# Substitutions in a minibinder against a transglycosylase SLT domain

The target was a bacterial transglycosylase SLT domain-containing protein.

Target sequence: MGLRVAAALIVLTALAPNVHGYCFKKAGARYGISPLLLKAISDVESNGDIHAVNYNAASGTVDIGHMQINSFWKKHLGAHYATLFDACYCTMVGAWILKQCIARYGYDWDAVACYHTGCGVADAKSRAKRKRGLAYIRKVKKRLAAAKQP

Starting binder sequence: MSEEEIQEKIRRFRASVRQGKVFDDEDLLLDYLIFRRDLKRRGKISPELEELRKEMIRATLGPEPQ

All structures and outcomes described here were computed, and none was tested experimentally.

## 1. Leu61Tyr and Pro65Ala

The first design changed binder Leu61, which lay against target Leu37, Tyr107, Asp108 and Trp109, and binder Pro65, which touched target Gly32, Ile33, Ser34 and Tyr107. Given Leu61Tyr and Pro65Ala, binding was expected to be greatly diminished. No reliable complex emerged. Tyrosine may have been too bulky, or alanine may have loosened the binder's tail.

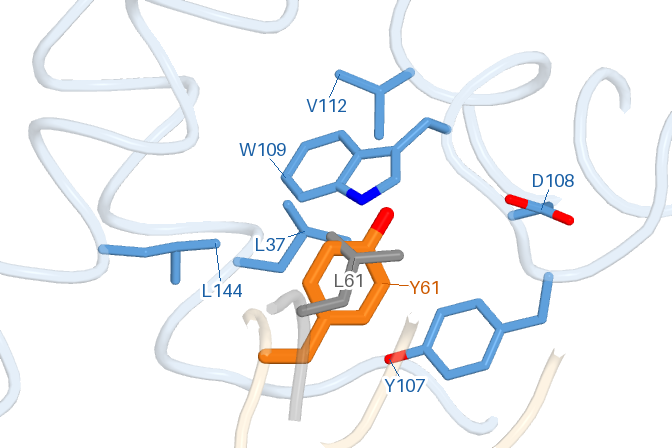
Leu61Tyr near target Leu37, Tyr107 and Trp109, with the old side chain gray, the new one orange and target residues blue. In every panel, a dashed line is a polar contact in that particular model; the text goes by what most predictions agree on, which may be fewer bonds.

## 2. Tyr32Asn and Arg41Phe

Binder Tyr32 had hydrogen-bonded to target Asp108, and Arg41 had formed a salt bridge with target Asp123. Introducing Tyr32Asn and Arg41Phe sharply lowered predicted affinity. The binder could not be placed with confidence, perhaps because both acidic residues lost a partner.

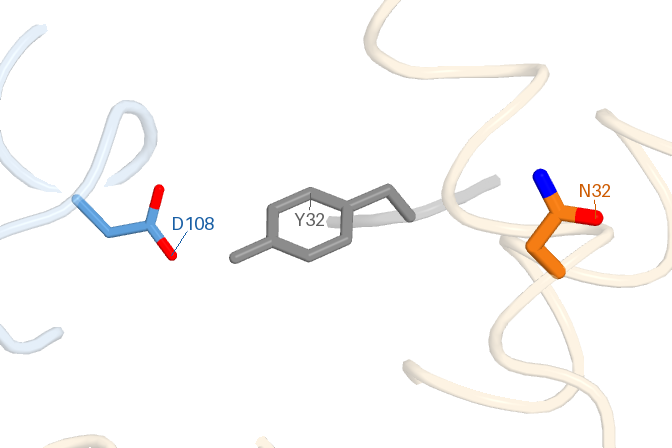
Tyr32Asn overlaid on the earlier pose, beside target Asp108.

## 3. Ile34Leu and Leu61Gly

Ile34Leu altered a contact with target Ala122, while Leu61Gly removed the side chain beside target Leu37, Tyr107 and Trp109. In short, binding was likely much worse. No dependable arrangement was found. Glycine plausibly sacrificed both hydrophobic packing and helix stability, although neither substitution was tested alone.

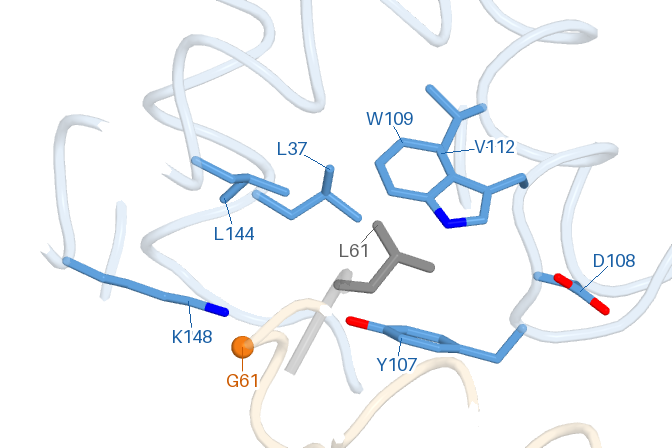
Leu61Gly overlaid on the earlier pose, near target Leu37, Tyr107 and Trp109.

## 4. Phe23Tyr and Leu33Arg

Binder Phe23 had contacted target Lys141, and Leu33 had rested against target Asp110 and Val121. Modelled engagement by the Phe23Tyr, Leu33Arg variant waned.

Tyr23 reached target Trp109 and Ile137, and Arg33 formed salt bridges with target Asp108 and Asp110, while binder Tyr32 and Arg36 lost their hold on that same Asp108. The new ion pairs may not have repaid the cost of placing a charge beside the target's nonpolar Val121, though the tyrosine could also have contributed.

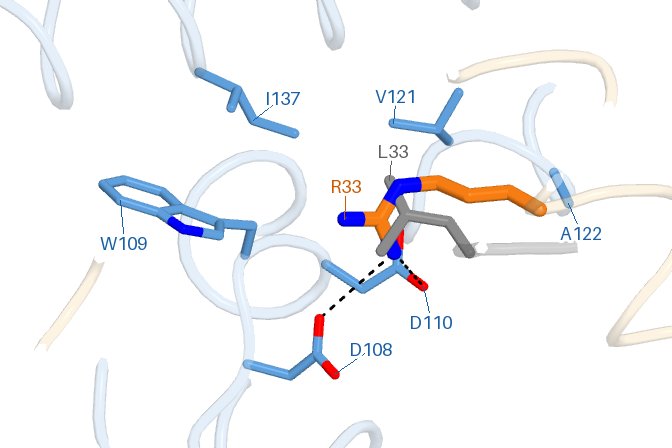
Leu33Arg among target Asp108, Asp110 and Val121.

## 5. Arg53Ala and Pro65Arg

Binder Arg53 had hydrogen-bonded to the backbone of target Tyr107, and Pro65 had lain along the target's Gly32–Ser34 loop. Given Arg53Ala and Pro65Arg, much weaker binding was expected. The complex was too uncertain to interpret, but the loss of either arginine's hydrogen bond or proline's rigidity could have been responsible.

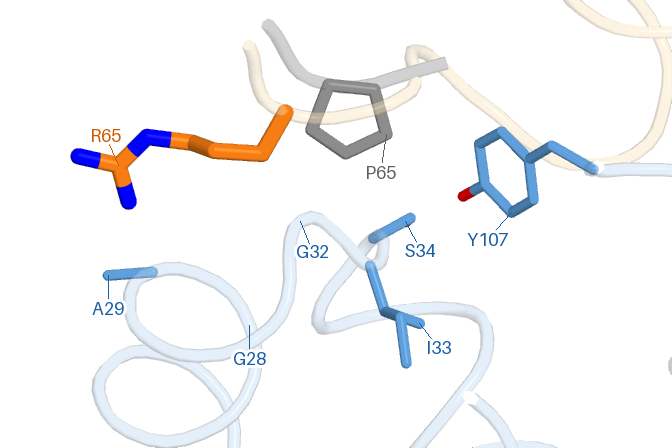
Pro65Arg near target Gly32, Ile33, Ser34 and Tyr107.

## 6. Lys40Arg

Lys40, in the binder's second helix, had hydrogen-bonded to the backbone of target Arg104. Introducing Lys40Arg raised predicted affinity, and this design replaced the starting binder as the current lead.

Arg40 gave up that bond and lay against target Tyr105, probably because its flat guanidinium group suited an aromatic neighbour. Elsewhere, binder Phe23 gained packing against target Trp109 and Ile137, which may also have helped.

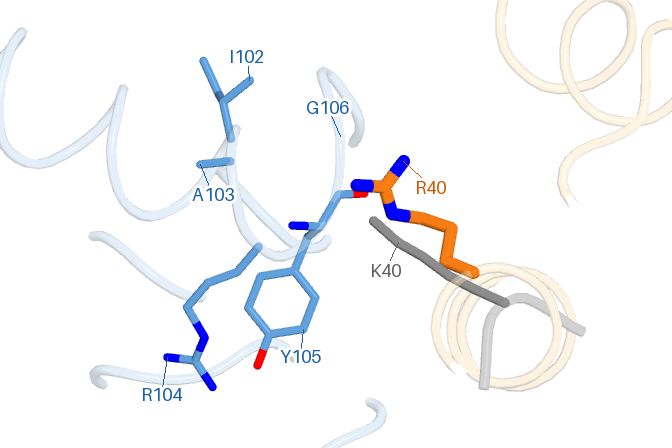
Lys40Arg beside target Arg104 and Tyr105.

## 7. Arg53Ser

Arg53Ser shortened the third-helix residue that bonded to the backbone of target Tyr107 and touched target Asp108. The prediction, in brief, was far worse binding than the current lead. Ser53 hydrogen-bonded to target Asp108 instead, the binder shifted, and its Phe23 left target Trp109 and Ile137. Arginine's reach apparently helped to hold the binder in register.

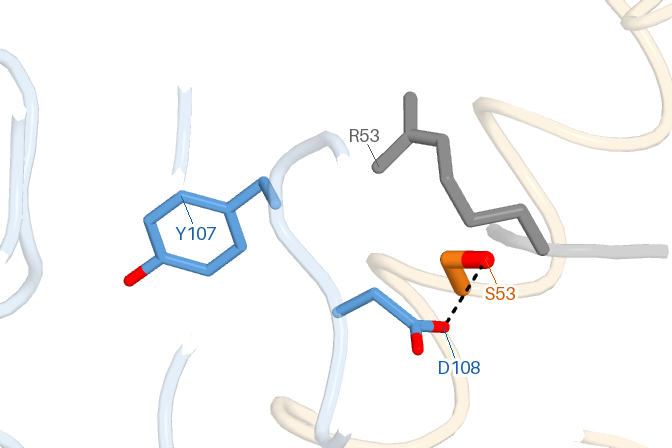
Arg53Ser beside target Tyr107 and Asp108.

## 8. Glu64Arg

Glu64, in the binder's tail, had leaned on target Tyr107. Computed engagement by the Glu64Arg variant waned markedly. Arg64 kept that contact and bonded to the backbone of target Gly32, but binder Pro65 left target Tyr107, and binder Arg36 lost its bond to the backbone of target Tyr105. The charge reversal may have unsettled the surrounding fit.

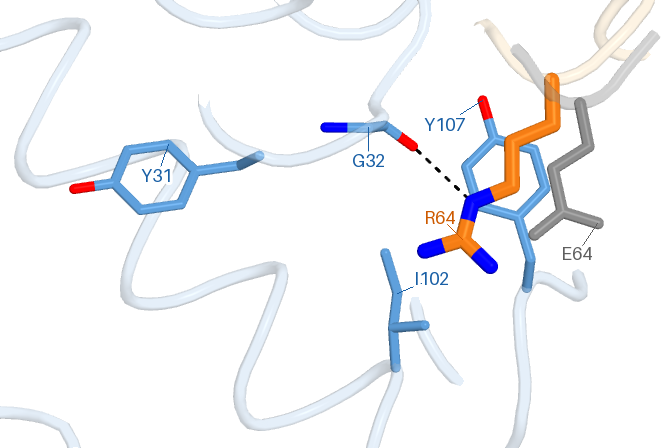
Glu64Arg near target Gly32 and Tyr107.

## 9. Leu33Phe and Phe35Ala

In the binder's second helix, Leu33 had touched target Asp110 and Val121, whereas Phe35 had no lasting target contact. Given Leu33Phe and Phe35Ala, binding was expected to improve, and both joined Lys40Arg in the current lead.

Phe33 kept leucine's contacts and added target Trp109, Leu134 and Ile137. The larger ring probably filled this hydrophobic patch well enough to offset losses such as the salt bridge between binder Arg37 and target Asp123. Its contribution was not separated from that of Phe35Ala, however.

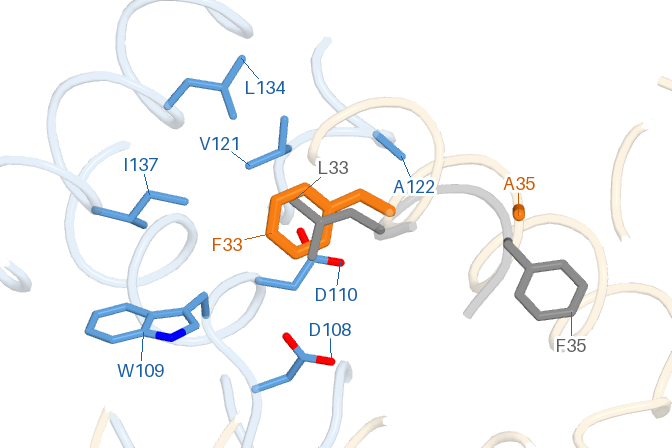
Leu33Phe and Phe35Ala, with target Trp109, Val121, Leu134 and Ile137.

## 10. Met1Gly and Arg58Asn

Neither the binder's terminal Met1 nor its third-helix Arg58 had steadily touched the target. Introducing Met1Gly and Arg58Asn kept predicted affinity about the same, and neither was retained. Both replacements also lay off the interface, which presumably explained the tolerance.

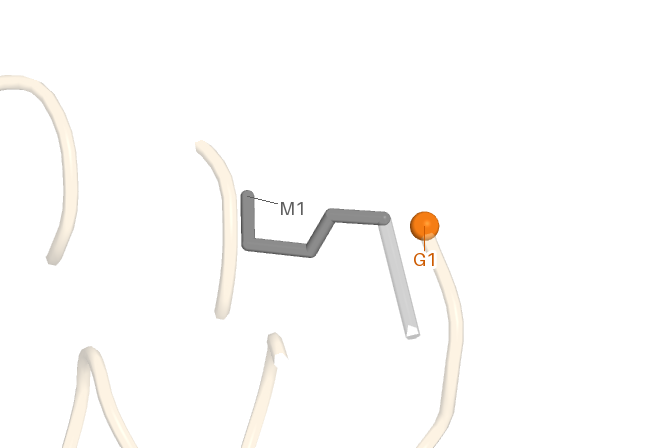
Met1Gly, with no target residue close enough to draw.

## 11. Val17Ala and Leu28Ile

Val17Ala and Leu28Ile changed residues in the binder's first and second helices that lacked stable target contacts. The likely result was worse binding. The new residues made none either, but binder Phe23 lost packing against target Arg138, as did Phe33 against target Leu134. Altered packing within the binder may have moved both rings.

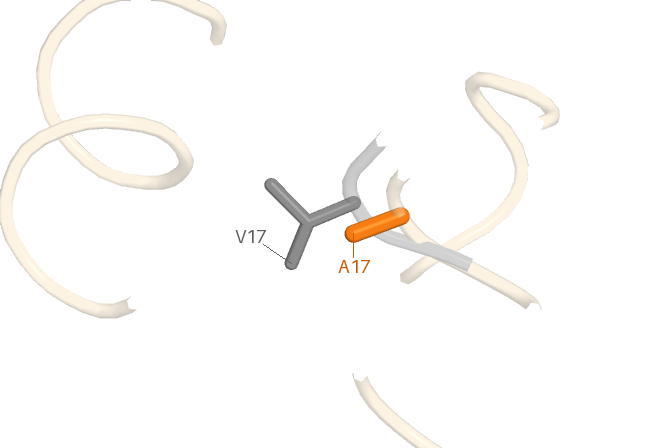
Val17Ala, with no target residue nearby.

## 12. Leu29Asn

Leu29, in the binder's second helix, had only grazed target Ile137. Predicted engagement by the Leu29Asn variant fell steeply. Asn29 brushed target Leu134, while binder Phe23 and Tyr32 lost packing against target Arg138 and Asp108, respectively. Asparagine, which is polar and a poor helix former, probably gave these aromatic residues less support.

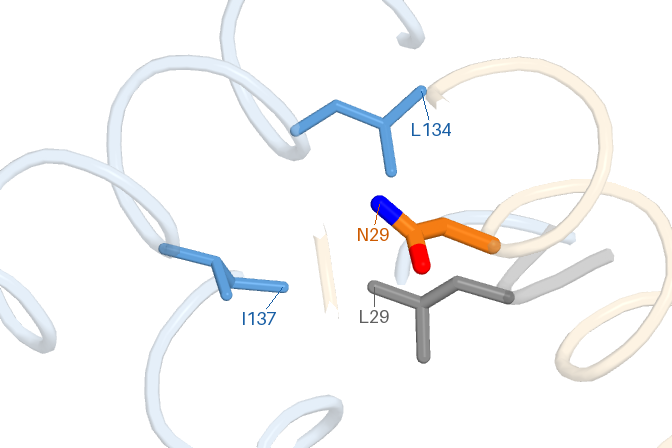
Leu29Asn near target Leu134 and Ile137.

## 13. Ile6Thr

Ile6, in the binder's first helix, had no consistent partner on the target. Given Ile6Thr, binding was expected to be essentially unaltered, and the current lead stood. Threonine likewise seemed too remote to affect the interface.

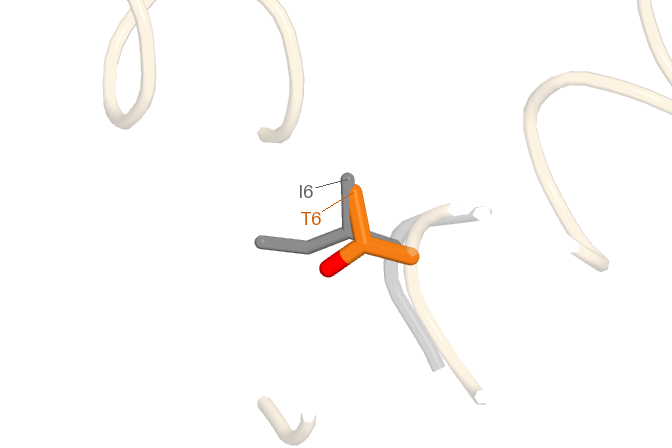
Ile6Thr, with no target residue in range.

## 14. Arg14Glu and Glu51Ala

Binder Arg14 and Glu51 lay off the interface, in the first and third helices. Introducing Arg14Glu and Glu51Ala roughly preserved computed affinity, and the pair was not adopted. Neither new residue engaged the target. Target Asp108 lost binder Tyr32 and Arg36 but gained a salt bridge with binder Arg53, suggesting that its partners could compensate for one another.

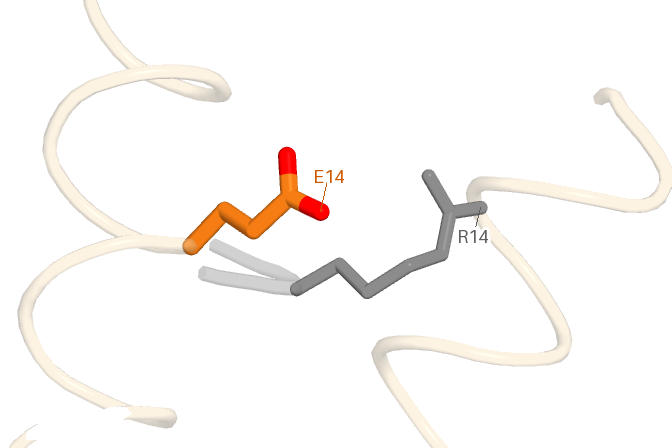
Arg14Glu, with no target residue close by.

## 15. Lys21Met and Arg58Asn

Lys21Met, in the loop after the binder's first helix, was paired with Arg58Asn; neither original residue had a steady target contact. In short, binding was likely little changed, and the current lead remained. The replacements also stayed clear of the target, so both positive charges appeared dispensable.

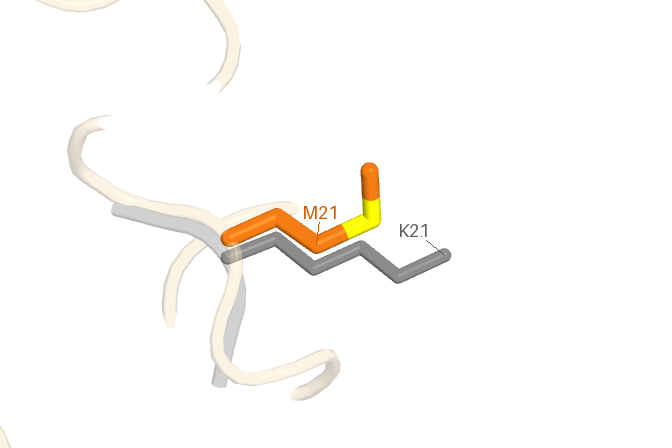
Lys21Met, with no target residue near enough to show.

## 16. Gln66Asn

The binder's last residue, Gln66, had made no persistent target contact. Modelled engagement by the Gln66Asn variant was about unchanged, and it was not carried forward. Asn66 skimmed target Gly32, apparently too lightly to matter.

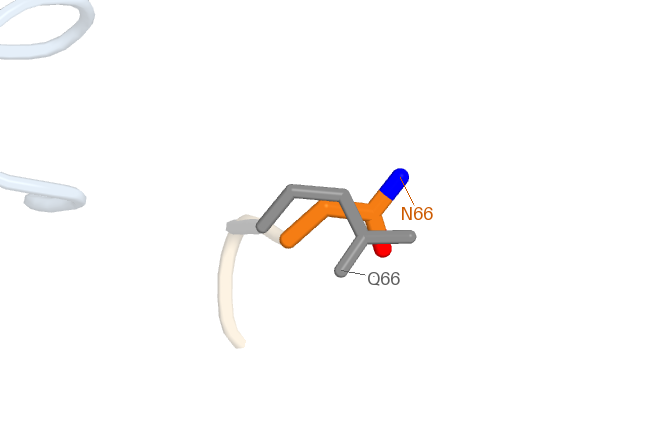
Gln66Asn near target Gly32.

## 17. Glu55Ala

Glu55, in the binder's third helix, lay outside the contact surface. Given Glu55Ala, similar binding was expected, and the current lead was kept. Ala55 found no partner, and although binder Arg36 regained its bond to the backbone of target Tyr105, this seemed to add little.

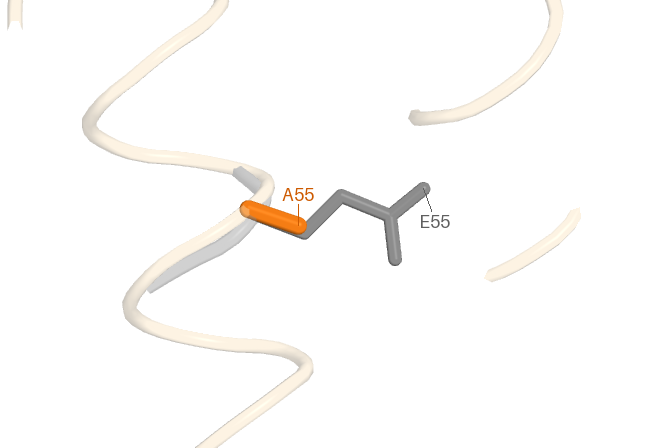
Glu55Ala, with no target residue in the vicinity.

## 18. Gly20Leu

Binder Gly20 shared a loop with Phe23 but had no stable target contact. Introducing Gly20Leu lowered predicted affinity. Leu20 gained no contact, and binder Phe33 parted from target Leu134. The contacts did not reveal why, though the loop may have needed glycine's backbone freedom.

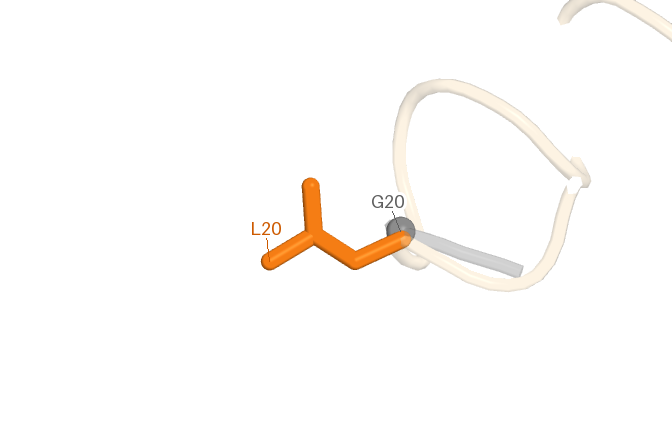
Gly20Leu, with no target residue within drawing distance.

## The final design and what the target favored

The best design was the ninth, which carried Leu33Phe, Phe35Ala and Lys40Arg. It was predicted to bind far better than the starting binder, through a confidently modelled interface.

Final binder sequence: MSEEEIQEKIRRFRASVRQGKVFDDEDLLLDYFIARRDLRRRGKISPELEELRKEMIRATLGPEPQ

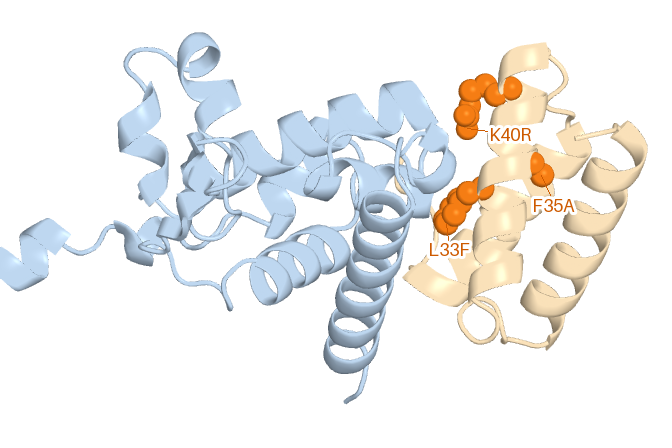
The final complex, with the target pale blue, the binder pale orange and side chains differing from the start as orange spheres.

The predictions favored hydrophobic coverage around target Trp109. Phenylalanines at binder positions 23 and 33 met this residue and target Ile137, while binder Met56, Thr60 and Leu61 added packing from the third helix. Binder Ile57, Leu61, Glu64 and Pro65 covered target Tyr107.

Around this centre, they favored the reach of arginine, at binder position 40 against target Tyr105 and at position 53 for the backbone of target Tyr107. Binder Tyr32 and Arg36 complemented target Asp108, although those contacts appeared exchangeable, and binder Arg41 paired with target Asp123.

The predictions disfavored shortening binder Arg53, reversing the charge of Glu64, or placing asparagine at 29 or leucine at 20. On the weaker evidence of paired substitutions, they also argued against arginine at 33, glycine or tyrosine at 61, and disturbing Val17 with Leu28 or Tyr32 with Arg41. Overall, they favored a binder that extended its nonpolar contacts and preserved the residues supporting them, whereas a new salt bridge or hydrogen bond was no assurance of improvement.